Mutating a minibinder against an octopus RGS1-like protein

The target is Regulator of G-protein signaling 1-like, from Octopus.

Target sequence: MANPKSWGQSFEFLIRSEDGVKLFKQYLKSQFCDENLDFWLAVENFRDNVDDDELAKQAGIIVKTYVSKKATRAVNLKAPNRERTVKAVEANAHRNVFDDAQKEIYDFMQRDPYVRFLKSEQYANACA

Starting minibinder: MAEEIERLEEETDREIFRLQYILWNKPLDPEIREALWERLVAARKMFRQLNKLRIAVEAYEAQ

Modelled complex:
Amino acid sequence: MANPKSWGQSFEFLIRSEDGVKLFKQYLKSQFCDENLDFWLAVENFRDNVDDDELAKQAGIIVKTYVSKKATRAVNLKAPNRERTVKAVEANAHRNVFDDAQKEIYDFMQRDPYVRFLKSEQYANACA
Amino acid sequence: MAEEIERLEEETDREIFRLQYILWNKPLDPEIREALWERLVAARKMFRQLNKLRIAVEAYEAQ
């Protein structure tokens, strides 16, 4: 059973908790940036669970959904990292191709909506 | 039309990063910090709305 107070100790505890991710995603939706968490989770799955012969296809889906300038659910990724990531996928969609982009999005969430989430009524209610 | 929406989308994205930079790096009175945070949330909402609009317009223009 998740302990909501532990989510305040570190962002890592929050995103490693199924209940924590669920509540944090609800909060991110209210802040209009839940695509960032979805991208982060998609990259975790891509790195850990996608078979070698599916990497190119799945990387293409992630780029079209989250990373390219024309993405349908574009994440808050700065242009240099976005461009590097797209080029890397085009050249060779290896298992770690999104790691730098994922790190930037992790840092974004940790520095911005996570801090606000800890001050939110949603988090306070979970701790009560 | 899709191209103009894309331009507005890119402008809004740049505003999001500018507001984040200010909120992260500038000493701000608490009242001003809250006002800029509200603007950031509004900019994120606008970005999402423009993104959805561009997709709908592109689909219409492809008919």

Every structure and outcome here is a computed prediction, and none has been tested in the laboratory.

Round 1. What does R33D do to the starting design, our current lead? R33, on the binder's second helix, has no steady contact with the target.

Result: Affinity is expected to stay about the same, so the lead stands. D33 forms a salt bridge with target R116, but binder E34 loses its own, suggesting that one acid simply takes over from another.

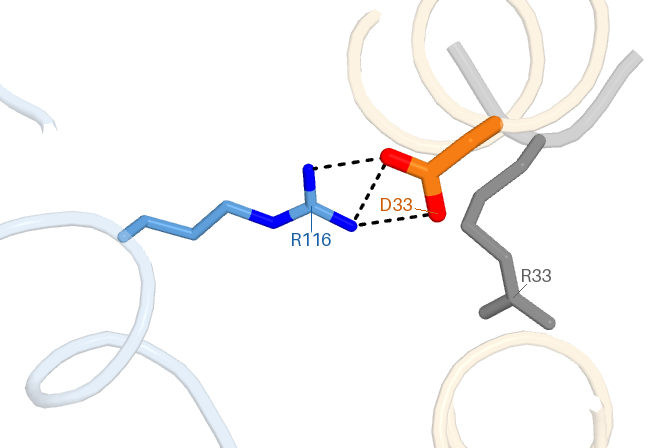
R33D near target R116, with the old side chain in gray, the new one in orange and target residues in blue. These views use one predicted model apiece and draw its polar contacts as dashes; the text counts only contacts that most of the models share.

Round 2. How does the binder fare with E34I+R54K? Both lie on the second helix, where E34 pairs with target R116 and R54 hydrogen-bonds to the backbone of target A71.

Result: The pair is expected to reduce affinity greatly and is dropped. No reliable bound arrangement emerges, so the new contacts are unknown and neither mutation can be singled out.

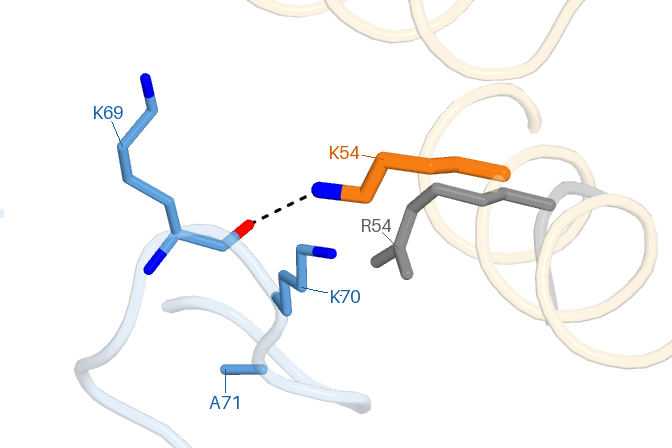
R54K beside target K69, K70 and A71.

Round 3. What about E10Q+E34P? E10, on the binder's first helix, only grazes target K69, while E34 has the salt bridge to target R116.

Result: A large reduction in affinity is expected, and the lead is unchanged. The binder's placement is again uncertain. Proline may disturb the helix, and both mutations remove a negative charge near a basic target residue, but these effects cannot be separated.

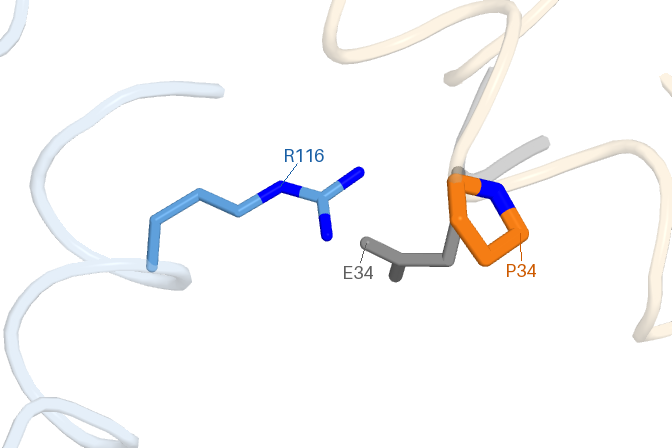
E34P near target R116.

Round 4. Does it matter if E10D shortens the binder acid that brushes target K69?

Result: No real change in affinity is expected, and E10 stays. D10 makes no lasting target contact, so the original light touch probably contributes little.

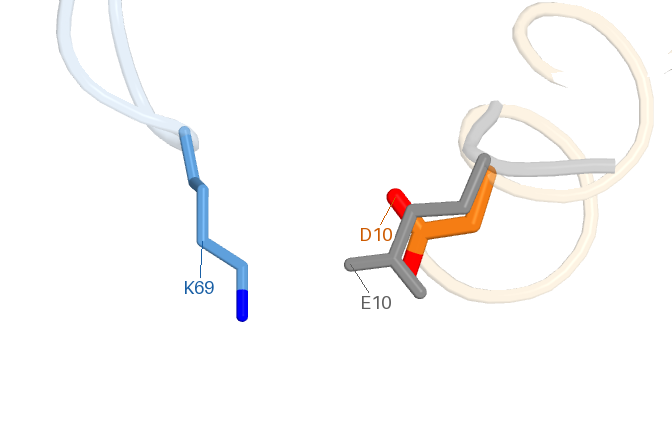
E10D near target K69.

Round 5. What happens with R48Y? On the binder's second helix, R48 rests against target F32, hydrogen-bonds to its backbone and forms salt bridges with target D34 and E35.

Result: This is expected to reduce affinity sharply and is not kept. The model cannot place the binder with confidence. A rigid aromatic ring may fit poorly among backbone and acidic groups that suit a flexible polar side chain.

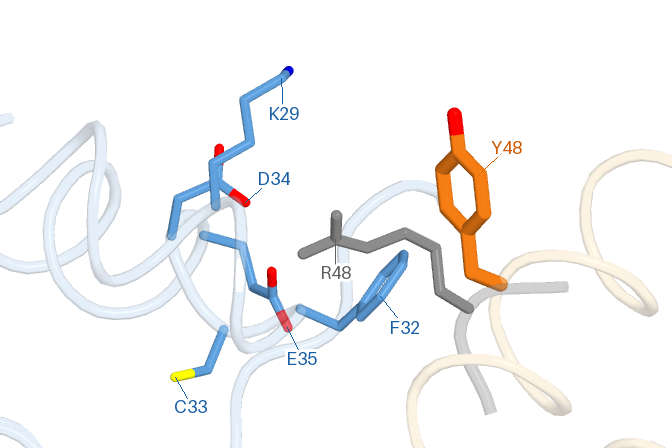
R48Y with target F32, C33, D34 and E35.

Round 6. How does N51M compare with the current lead? N51, on the binder's second helix, hydrogen-bonds to the backbone of target A71.

Result: Reduced affinity is expected, so N51 remains. Methionine lies against target T72 and R73 instead, while binder F47 loses contact with target A74 and binder E6 stops packing against target K70. A longer, nonpolar side chain seems to sit less well against this loop.

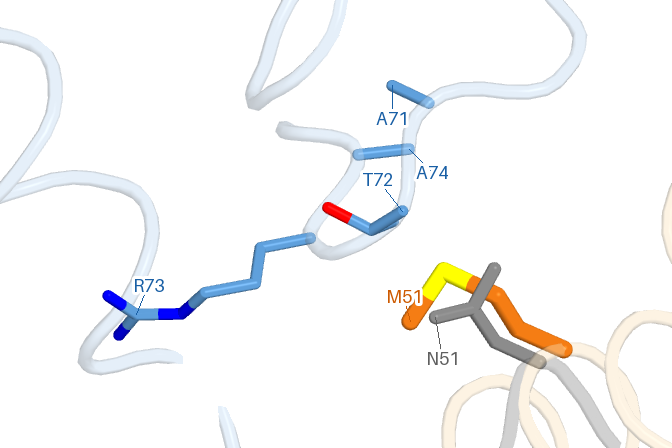
N51M beside target A71, T72, R73 and A74.

Round 7. What follows from F47I, which replaces the second-helix ring that rests on target A74?

Result: The mutation is expected to reduce affinity and is set aside. I47 has no steady target contact, probably because it lacks the ring's reach. Polar contacts appear elsewhere, including binder Q20 with target N76, but binder E6 and F17 also lose some packing.

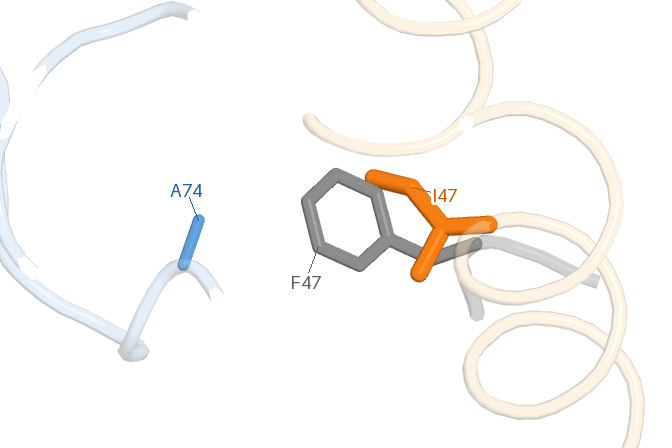
F47I next to target A74.

Round 8. What is the effect of Q20Y? Q20, on the binder's first helix, leans on target F108.

Result: Affinity is expected to fall, and Q20 is retained. Y20 touches both F108 and D112 of the target, and binder R44 gains a hydrogen bond to the backbone of target Q31. These added contacts do not explain the decline.

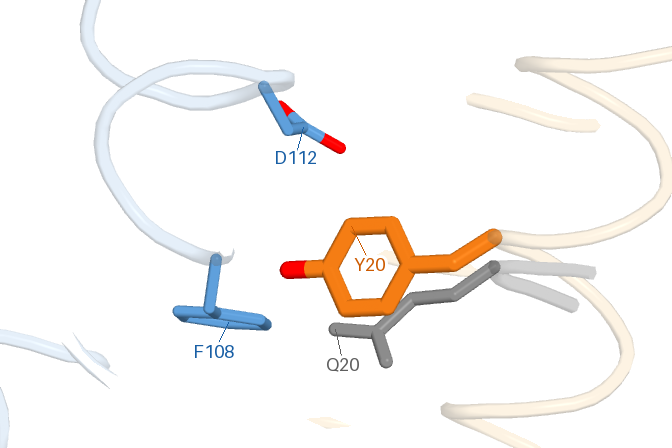
Q20Y with target F108 and D112.

Round 9. How does R48L+R54Q turn out? Binder R48 engages target F32, D34 and E35, and binder R54 bonds to the backbone of target A71.

Result: The combination is expected to reduce affinity severely, leaving the lead as it is. There is no trustworthy bound structure to inspect. Leucine cannot hydrogen-bond through its side chain, a plausible handicap at position 48, though R54Q may share the cost.

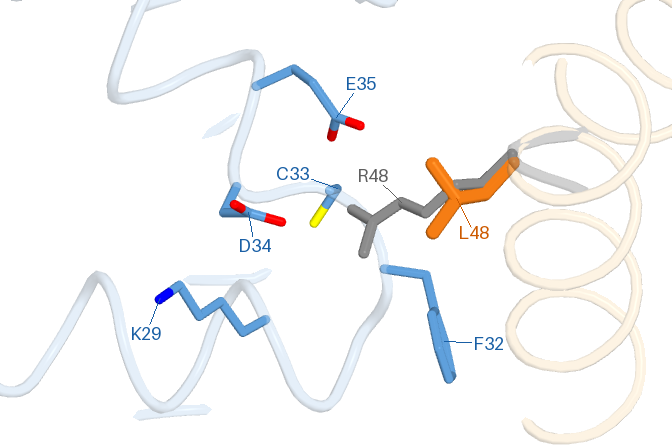
R48L, with the variant overlaid on the earlier design's pose, near target F32, D34 and E35.

Round 10. What comes of E6W+W37N? E6, on the binder's first helix, packs and forms a salt bridge with target K70. W37, on the second, hydrogen-bonds to target Q31 and covers target D112 and R116.

Result: Expected affinity is essentially unchanged, and the pair is not adopted. W6 lies along target K69 and K70, while N37 scarcely reaches R116. Binder Q20 gains a bond to target N76, and binder E34 loses its salt bridge. Gains and losses may cancel, or neither original side chain may be essential.

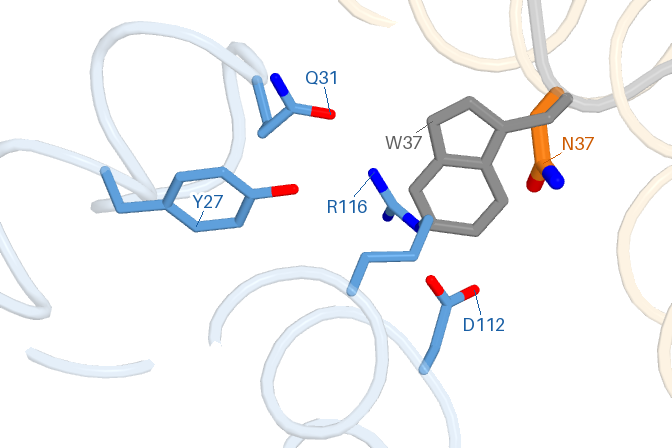
W37N among target Q31, D112 and R116.

Round 11. What does F17W do? F17, on the binder's first helix, sits against the target loop residues N76, L77 and K78.

Result: It is expected to enhance affinity, and this design becomes the current lead. W17 meets the same three residues, which its broader ring probably covers more fully. Binder W24 gains a hydrogen bond to target D112 and binder E58 a salt bridge to target K70, while binder E6 and Q20 lose packing.

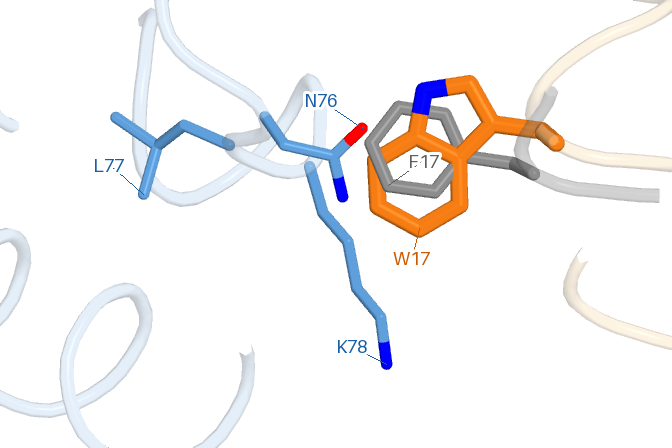
F17W against target N76, L77 and K78.

Round 12. What about R54Q by itself? In the current lead, binder R54 makes only glancing contact with target K70 and A71.

Result: A reduction in affinity is expected, so R54 stays. Q54 makes no steady target contact, and the bond between binder W24 and target D112 disappears. Arginine's reach toward the loop backbone may matter, although so faint a contact is an incomplete explanation.

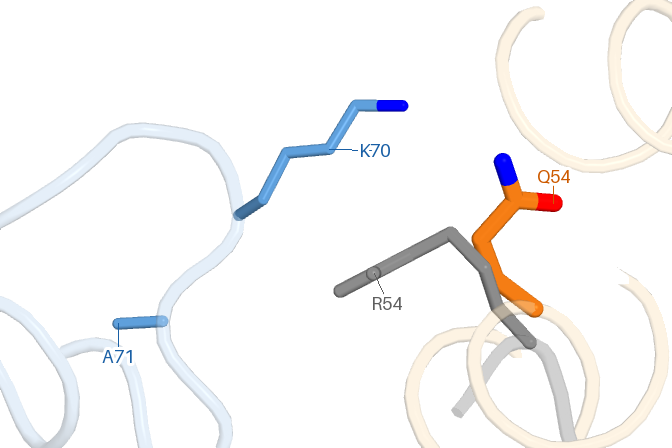
R54Q near target K70 and A71.

Round 13. How does the lead respond to R44H+N51L? On the binder's second helix, R44 rests on target F32 and forms a salt bridge with target D112, while N51 bonds to the backbone of target A71.

Result: Together they are expected to reduce affinity greatly, and both are discarded. H44 touches target F32, C33 and F108 without the salt bridge, and binder W24 also loses hold of D112. L51 lies against target T72 and R73, as methionine did. Trading polar bonds for packing likely hurts, but each mutation's share is unknown.

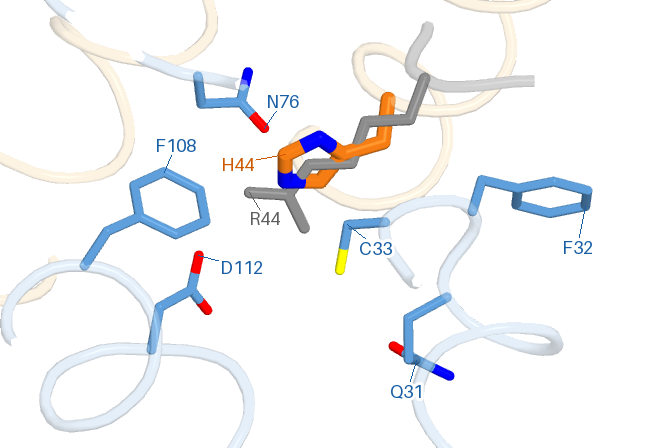
R44H among target F32, C33, F108 and D112.

Round 14. What if N51Y puts an aromatic ring in place of the binder amide that bonds to target A71?

Result: A steep drop in affinity is expected, and the lead holds. Y51 presses on target T72, while binder I55 loses T72 and binder E58 loses target K70. The ring probably crowds the loop, consistent with the other bulkier replacements here.

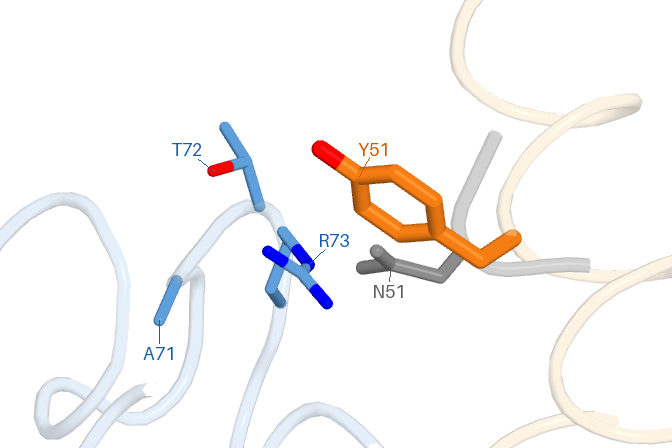
N51Y beside target A71, T72 and R73.

Round 15. What does W37Y change? In the current lead, binder W37 lies against target D112 and R116.

Result: Enhanced affinity is expected, and Y37 joins W17 in the new lead. Tyrosine keeps the packing on R116 and hydrogen-bonds to D112. Its hydroxyl likely suits the acid while its ring supports the arginine. Elsewhere, binder R54 now sits near the like-charged target K70.

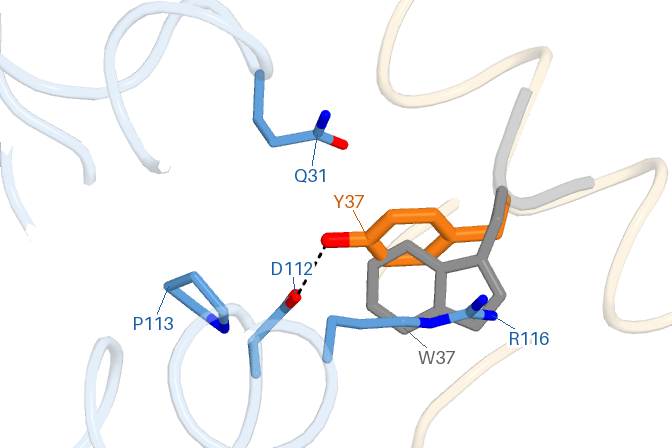
W37Y with target Q31, D112, P113 and R116.

Round 16. What happens when R48E reverses the charge of the binder residue that engages target F32, D34 and E35?

Result: Affinity is expected to hold roughly steady, and the lead is kept. E48 gives up those contacts and sits near the like-charged D34. Binder R44 gains packing on target C33, binder R54 bonds to the backbone of target K70, and binder N51 loses its bond to target A71. These shifts may compensate, but positive charge at 48 appears dispensable.

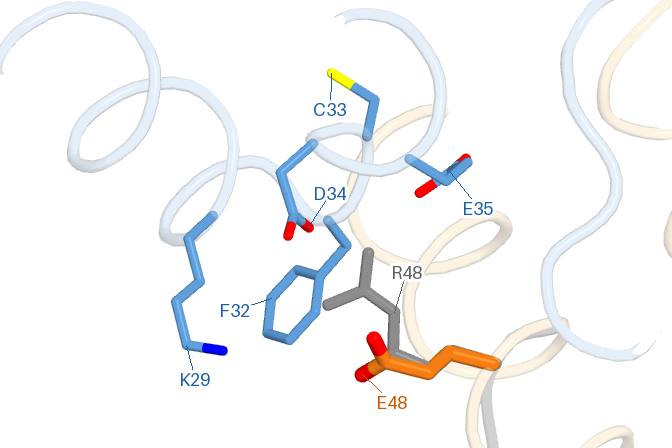
R48E with target F32, C33, D34 and E35.

Round 17. How does I55V fare, trimming the binder's second-helix side chain that rests on target T72?

Result: It is expected to leave affinity much as it was and is not carried forward. Valine still reaches T72, so the extra carbon seems unnecessary. Binder R54 also picks up a bond to the backbone of target A71.

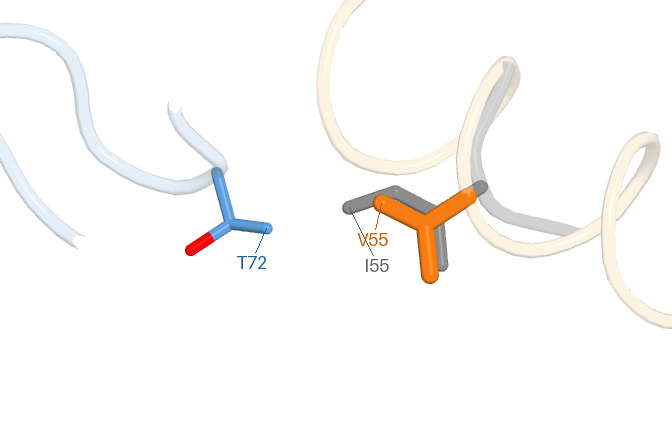
I55V next to target T72.

Round 18. What does K45R+R48Q do? Both second-helix binder residues touch target F32, and R48 also bonds to its backbone and pairs with target D34 and E35.

Result: The pair is expected to enhance affinity and becomes the current lead. R45 still rests on F32. Q48 keeps both F32 contacts and replaces the salt bridges with hydrogen bonds, so a neutral amide appears sufficient. Binder R54 now bonds to the backbones of target K70 and A71, while binder N51 loses its A71 bond and binder E58 its K70 salt bridge. Neither mutation is tested alone, so the gain belongs to the pair.

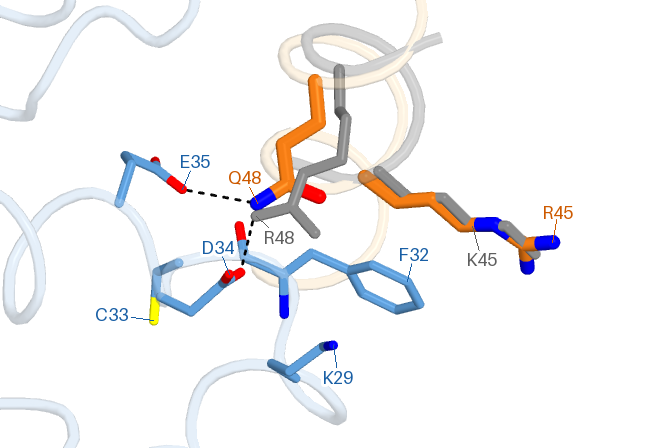
R48Q and K45R with target F32, C33, D34 and E35.

The best design overall carries F17W+W37Y+K45R+R48Q. Its interface is modelled with confidence, and its predicted affinity is far above that of the starting binder.

Final sequence: MAEEIERLEEETDREIWRLQYILWNKPLDPEIREALYERLVAARRMFQQLNKLRIAVEAYEAQ

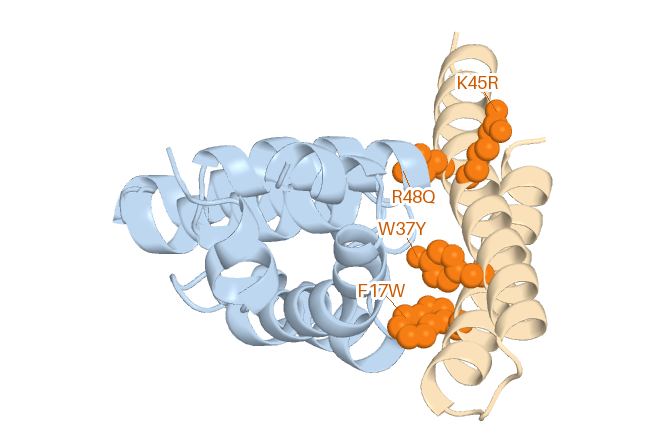
The final complex, with the target in pale blue, the binder in pale orange and side chains that differ from the start as orange spheres.

What does this target want from a binder? The predictions favor aromatic side chains at three binder positions: tryptophan at 17 against target N76 to K78, tyrosine at 37 bonding to target D112 beside R116, and phenylalanine at 47 on target A74. Binder W24 and R44 also converge on target D112 and F108, though W24 is never varied and R44 only in a pair.

Around target F32, D34 and E35, the predictions favor a flexible polar residue at binder position 48, best as glutamine together with R45. Along the target loop from K70 to A74, they favor a small polar asparagine at 51, which bonds to the A74 backbone in the final design, and a long arginine at 54. Isoleucine or valine serves at 55, and positions 10 and 33 tolerate aspartate.

The predictions argue against tyrosine at binder positions 20 and 48, bulkier side chains at 51, isoleucine at 47 and glutamine at 54. Leucine at 48, histidine at 44 and isoleucine or proline at 34 also warrant caution, though each appears only alongside another mutation.